# Mutating a minibinder against ribosomal protein eL22

The target is large ribosomal subunit protein eL22 from Sar.

Target sequence: MGKQTVFKKGGKTQKKIALKYTINCKLPIEDNVIVLNDFENFLKQRIKVDGKAGNLGSSVTVSKDSQSVVVQSSIPFSKRYLKYLSKKYLKKQELKEYLRVVATGKNNYELRYFNIQNDEAAE

Starting binder sequence: GVRRFERKLRRTEMLLFLMQADARNPKLSKRRRQMVEYLIRIVRQRIIEVKAELKAAKAKEAAQHHQ

A model of the two together, with the target as the first chain:
């Protein structure tokens, strides 16, 4: 979606990249195993812009929306790179054995538990 | 509503079960054991809170039927 905008503007000097990714963290937040501010800060410190981490400038913003982290970018920023960083966060928090980063849409991820509920008939 | 808290309770109880199984592994590193034991305490407290929320939700439904 965002990369398509760049091609429509044409020319090498045009940078009309508008990417927006979300990571829904509802479940682990509800269970108190993740603090959303901590995850937001981790991403702010680990995302590299021009080879430098810890300083996003105006090119990338990391913010919160309800129980999600939102990453917006005006420079090339792959969805897979965001997945990689999210998996590193889970490893740092010793949560990778319980949670995984699942793609739930074109620009969306969700932190989901491994298959731990299978007899909720009333759901 | 009540159904939402019931689902939340079942999920968090299953999560606790998995973490307790991990904690029984004698080969865990010291760091992982400490973190898993911490997570178990967090999730146990969360389960207590969800049970209280479920009880309150059931009481609220009962009270509303009398108005």
């Amino acid at each position: 979606m965002g990369k398509q905008t760049v091609f429509k503007k044409g020319g090498k000097t045009q940078k009309k990249i508008a990417l927006k990714y979300t990571i829904n963290c509802k479940l682990p937040i509800e269970d108190n195993v993740i603090v959303l501010n901590d995850f937001e800060n981790f991403l702010k410190q680990r995302i590299k812009v021009d080879g430098k981490a810890g300083n996003l400038g105006s090119s990338v913003t990391v913010s919160k929306d309800s129980q999600s982290v939102v990453v917006q970018s005006s420079i090339p920023f792959s969805k897979r790179y965001l997945k990689y960083l999210s998996k590193k966060y889970l490893k740092k928090q010793e949560l990778k054995e319980y949670l995984r980063v699942v793609a739930t849409g074109k620009n969306n991820y969700e932190l989901r538990y491994f298959n731990i509920q299978n007899d909720e008939a009333a759901e | 509503g009540v159904r939402r808290f019931e689902r939340k309770l079942r999920r968090t109880e299953m999560l606790l079960f998995l973490m307790q199984a991990d904690a029984r592994n004698p080969k865990l590193s010291k760091r992982r054991r400490q973190m898993v034991e911490y997570l178990i305490r967090i999730v146990r407290q969360r389960i207590i809170e969800v049970k209280a929320e479920l009880k309150a939700a059931k009481a609220k439904e009962a009270a509303q039927h009398h108005q």

Every structure and every effect on binding here is a computational judgment about a modelled interface, not a measurement.

Round 1. With the starting binder as the reference, what does D22R in helix 1 do? Result: The variant is predicted to bind far worse. Binder Asp22 lies against target Tyr98 and hydrogen-bonds to it, while the arginine variant cannot be placed reliably on the target. A short hydrogen-bond acceptor probably suits this tyrosine better than a long, positive side chain.

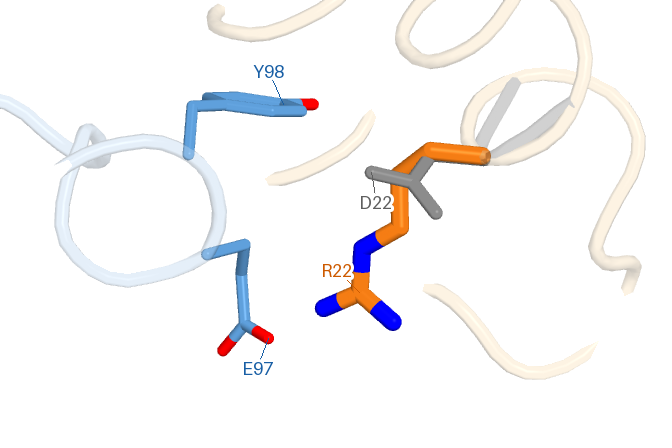
D22R, overlaid on the reference pose near target Glu97 and Tyr98, with the old side chain gray, the new one orange and target residues blue. Only one of the repeated predictions is pictured each time, with dashes for its possible hydrogen bonds; a bond that most other predictions lack is treated as absent in the text.

Round 2. What happens when R11M removes a charge from helix 1? Result: The mutation is predicted to destabilize the complex severely. Binder Arg11 forms salt bridges with target Glu30 and Asp31 and rests against target Tyr113. With methionine, no dependable binding arrangement emerges, plausibly because a neutral side chain cannot pair with those acids.

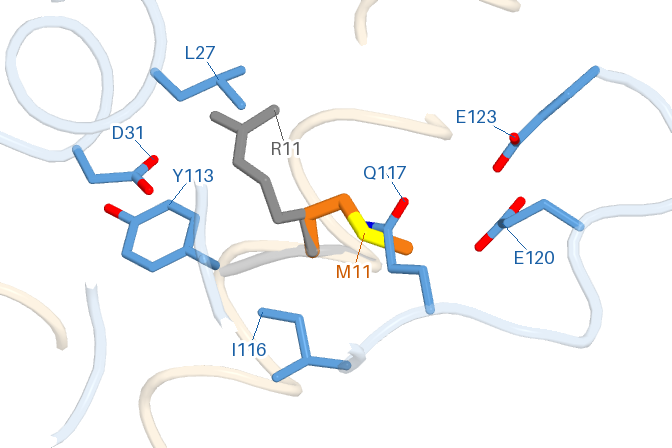
R11M, overlaid on the reference pose near target Leu27, Asp31 and Tyr113.

Round 3. How does the charge reversal R4E, early in helix 1, fare? Result: Predicted binding is about the same, and the reference stays. Binder Arg4 only grazes target Glu30, and glutamate makes no lasting contact, so little seems to depend on this position. Elsewhere, binder Leu18 loses its contact with target Ile116.

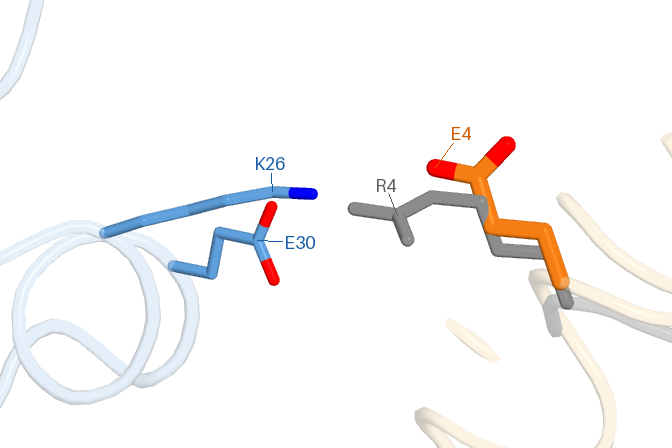
R4E with target Lys26 and Glu30.

Round 4. What comes of M19V, which exchanges hydrophobic residues in helix 1? Result: This design is predicted to bind much worse. Both side chains sit against target Tyr98, so the contacts do not explain the loss. Valine's shorter reach or its lower preference for helices could contribute.

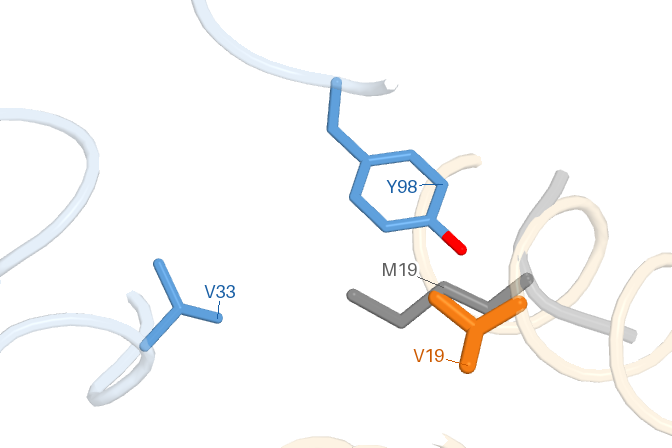
M19V with target Val33 and Tyr98.

Round 5. What does K8H do in helix 1? Result: The variant is predicted to bind better and becomes the reference. Binder Lys8 only brushes target Glu30, whereas histidine settles against it and hydrogen-bonds to target Asp31. Binder Thr12 also gains a hydrogen bond to that aspartate. A well-placed polar ring seems more useful here than a flexible positive charge.

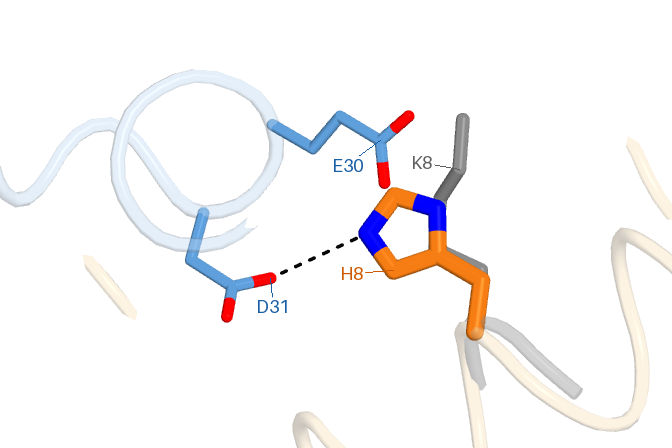
K8H with target Glu30 and Asp31.

Round 6. And R7L, at the neighboring position? Result: It is predicted to destabilize the complex greatly. Neither the reference's Arg7 nor the new leucine holds a steady contact with the target. Binder Arg31 loses its hydrogen bond to the backbone of target Lys92, but nothing at the mutated site explains so large an effect.

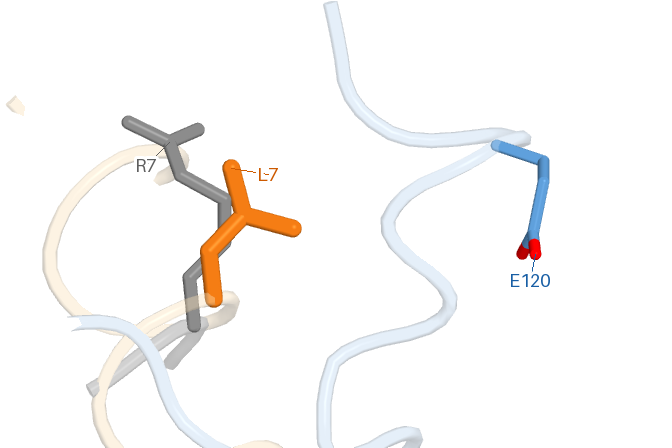
R7L with target Glu120.

Round 7. What follows from E49R, a charge reversal in helix 2? Result: The design is predicted to bind far worse. Binder Glu49 makes only glancing contact with target Asn32, yet with arginine the binder's placement becomes uncertain. That faint contact does not account for the outcome.

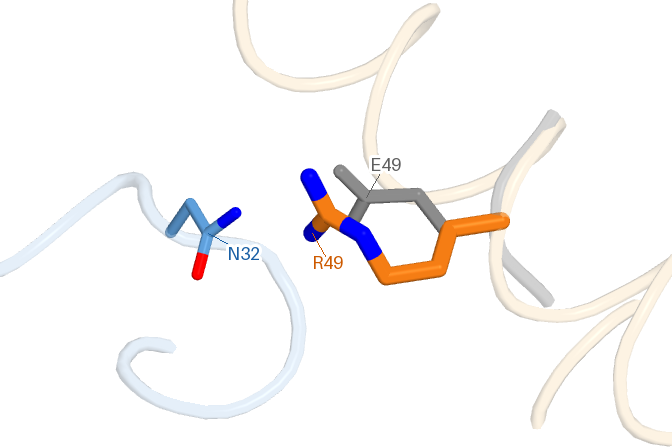
E49R, overlaid on the reference pose near target Asn32.

Round 8. How does the complex respond to L39N in helix 2? Result: A large destabilization is predicted. Binder Leu39 nestles against target Val33 and Leu95, while asparagine merely skims target Gln93, Glu94 and Leu95. Binder Met35 gains contact with target Gln93, but binder Arg32 loses its hydrogen bonds to the target's Glu94 backbone and Tyr98. A small polar residue probably covers this hydrophobic patch poorly.

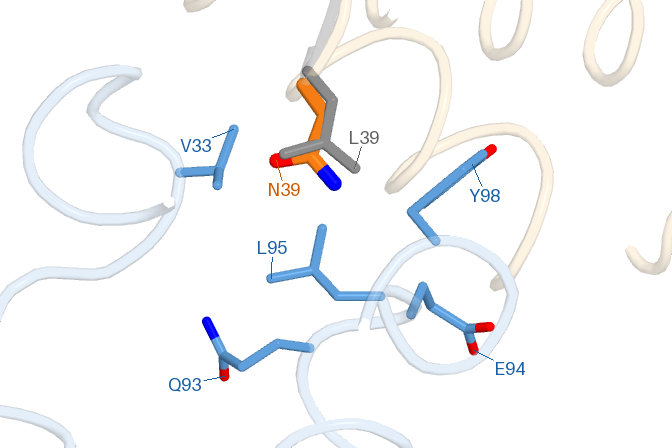
L39N with target Val33, Gln93, Glu94, Leu95 and Tyr98.

Round 9. What if L18F puts an aromatic ring in helix 1? Result: The variant is predicted to bind much worse. Binder Leu18 leans on target Ile116, and with phenylalanine the modelled complex is unreliable. The rigid ring may be hard to accommodate here.

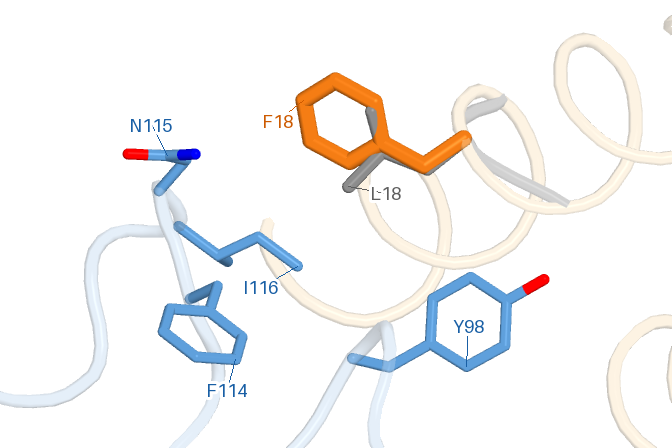
L18F, overlaid on the reference pose near target Tyr98, Phe114, Asn115 and Ile116.

Round 10. What does M14A, one helical turn away, do? Result: It is predicted to stabilize the complex and joins K8H in the reference. Binder Met14 touches target Ile116, and so does alanine. The contacts leave the gain unexplained, though alanine favors helices and has no long side chain to immobilize.

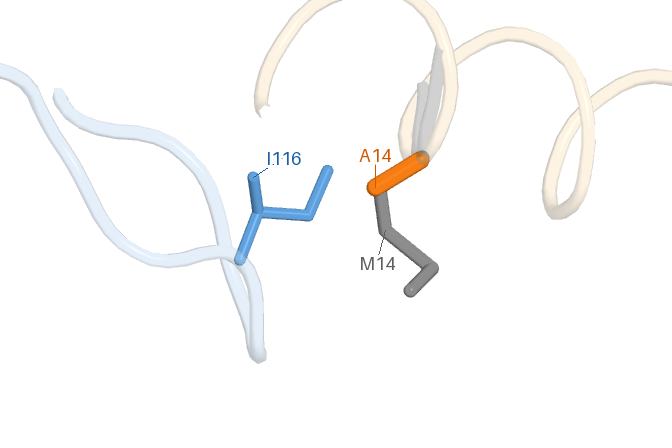
M14A with target Ile116.

Round 11. How does R24K/R32F/V36A/L39Y fare, with its first mutation in helix 1 and the rest in helix 2? Result: The combination is predicted to bind worse and is dropped. Binder Phe32 lies against target Glu97 and Tyr98, but lacks arginine's salt bridge to target Glu94 and its hydrogen bonds to that residue's backbone and to Tyr98. Binder Tyr39 keeps leucine's contacts and adds a hydrogen bond to the backbone of target Gln93. Before and after, binder position 24 has no stable contact and position 36 only grazes target Tyr98. Losing Arg32's polar network is a plausible cause, but no mutation is isolated.

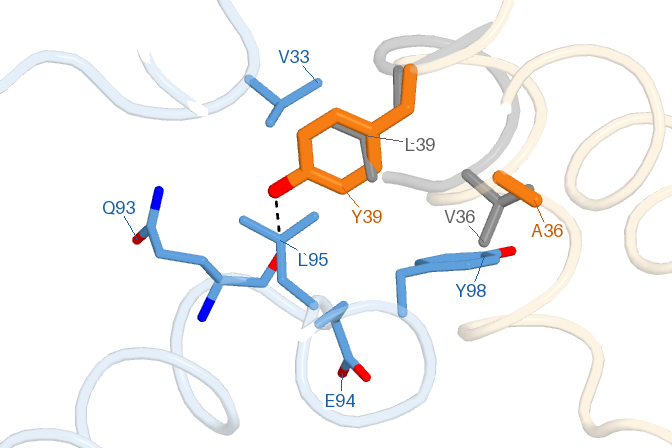
L39Y and V36A with target Val33, Gln93, Glu94, Leu95 and Tyr98.

Round 12. What changes with H8Q in helix 1? Result: Predicted binding holds about level, and His8 stays. Glutamine trades histidine's contacts with target Glu30 and Asp31 for a hydrogen bond to the Glu30 backbone, while binder Arg46 gains contact with target Asn32. The two arrangements appear roughly equivalent.

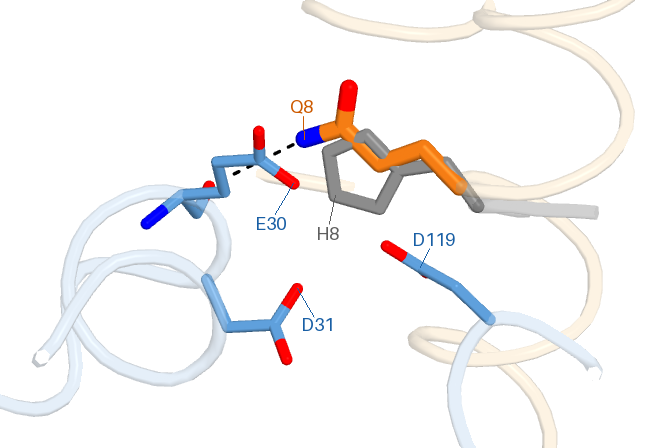
H8Q with target Glu30, Asp31 and Asp119.

Round 13. What if L18E brings an acid into helix 1? Result: The mutation is predicted to destabilize the complex sharply. In this reference, binder Leu18 touches both target Tyr98 and Ile116, whereas the glutamate variant finds no convincing placement. A negative charge beside these largely nonpolar side chains may be costly.

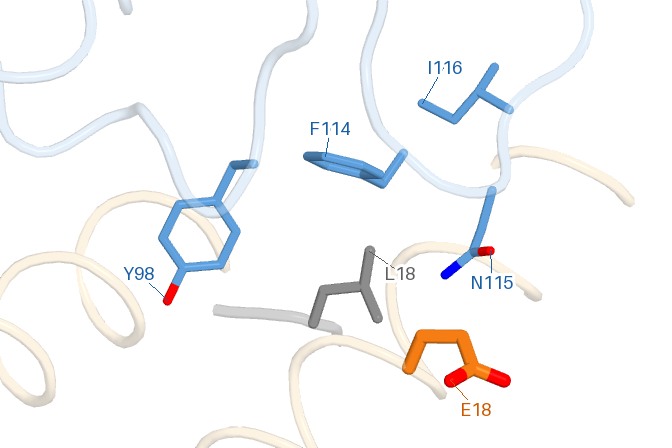
L18E with target Tyr98, Phe114, Asn115 and Ile116.

Round 14. How does L39V in helix 2 compare? Result: It is predicted to bind far worse. Leucine reaches target Val33 and Leu95, but with valine the binder's position is in doubt. Taken with L39N, this suggests that the site needs reach as well as hydrophobic surface.

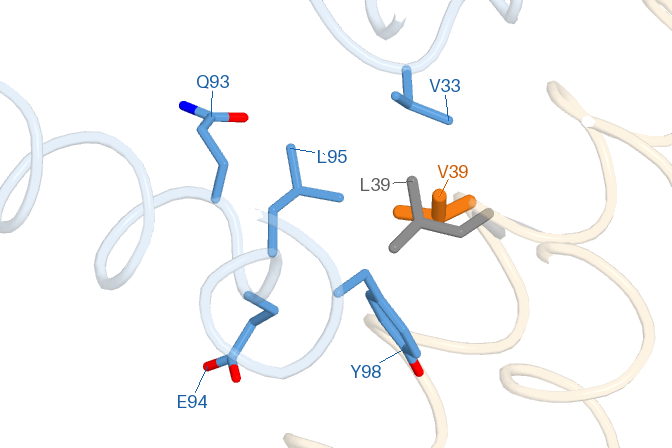
L39V, overlaid on the reference pose near target Val33, Gln93 and Leu95.

Round 15. What does T12L/L18Q/L39Y/A52V do across the two helices? Result: The design is predicted to bind better, and all four mutations enter the reference. Binder Tyr39 still covers target Val33 and Leu95 and adds a hydrogen bond to the target's Gln93 backbone. Binder Leu12 meets target Asp31 without threonine's hydrogen bond. Binder Gln18 only brushes target Tyr98, Phe114 and Asn115, giving up leucine's packing with Tyr98 and Ile116. Neither residue at binder position 52 steadily engages the target. Elsewhere, binder Arg46 gains contact with target Asn32, and binder Leu15 loses contact with target Asp31. The tyrosine may help, but it also appears in round 11, and the gain belongs to the set.

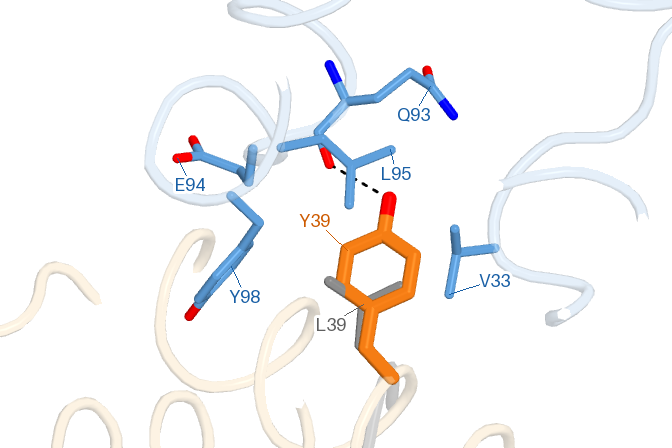
L39Y with target Val33, Gln93, Glu94, Leu95 and Tyr98.

Round 16. What happens when M35A shortens a side chain in helix 2? Result: Little change in binding is predicted, and Met35 stays. Both methionine and alanine rest against target Glu94, so the extra length seems dispensable.

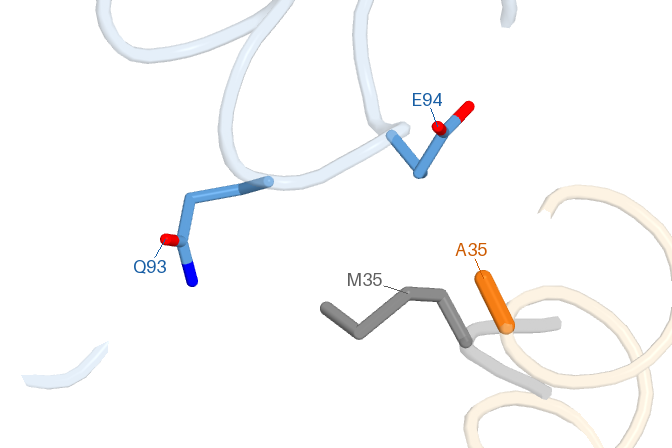
M35A with target Gln93 and Glu94.

Round 17. What about R11W/L12E/M35V/R46W, with two mutations in each helix? Result: The set is predicted to destabilize the complex heavily. In the reference, binder Arg11 pairs with target Glu30 and Asp31, and binder Arg46 hydrogen-bonds to the target's Glu30 backbone while touching Asp31 and Asn32. Binder Leu12 and Met35 meet target Asp31 and Glu94, respectively. The variant has no trustworthy placement. Removing two arginines and adding an acid beside an acidic patch is a likely cause, though the effects cannot be separated.

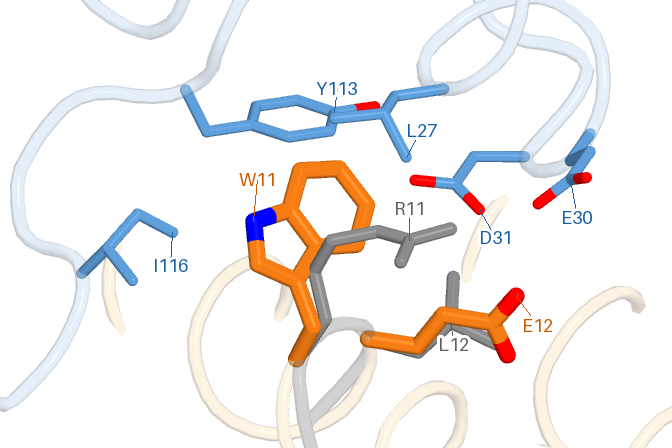
R11W and L12E, overlaid on the reference pose near target Glu30, Asp31 and Tyr113.

Round 18. What does Y38D do in helix 2? Result: The variant is predicted to bind about as well, and the reference stands. Neither tyrosine nor aspartate keeps a contact with the target, which fits the lack of change.

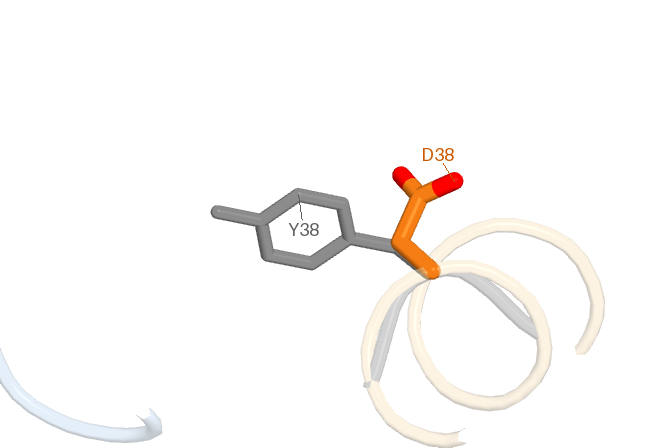
Y38D, with no target residue close enough to be drawn.

The best design is the reference from round 15, carrying K8H/T12L/M14A/L18Q/L39Y/A52V. It is predicted to bind far better than the starting binder, and its interface is modelled with confidence.

Final binder sequence: GVRRFERHLRRLEALLFQMQADARNPKLSKRRRQMVEYYIRIVRQRIIEVKVELKAAKAKEAAQHHQ

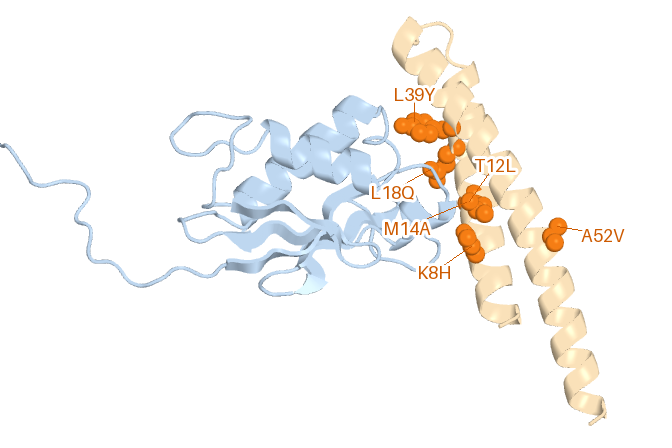
The final complex, with the target pale blue, the binder pale orange and side chains that differ from the start as orange spheres.

So what does this target want from a binder? At target Glu30 and Asp31, the predictions favor positive charge and hydrogen-bond donors: arginine at binder position 11 and histidine or glutamine at 8. Binder Arg46 also serves this patch, though it is never mutated alone. Around target Tyr98, they favor binder Asp22 for its hydrogen bond and Met19 for packing, with Leu15 alongside. Target Glu94 pairs with binder Arg31 and Arg32 in the model. Target Val33 and Leu95 appear to need a sizable hydrophobic or aromatic residue at binder position 39, either leucine or, within the final combination, tyrosine. Alanine is preferred to methionine at binder position 14 and tolerated at 35.

On the binder, the predictions favor avoiding methionine at 11, arginine at 22, valine at 19, asparagine or valine at 39, and phenylalanine or glutamate at 18. Positions 4 and 38 accept the acids tried, but R7L and E49R show that a residue with little target contact can still matter greatly to predicted binding.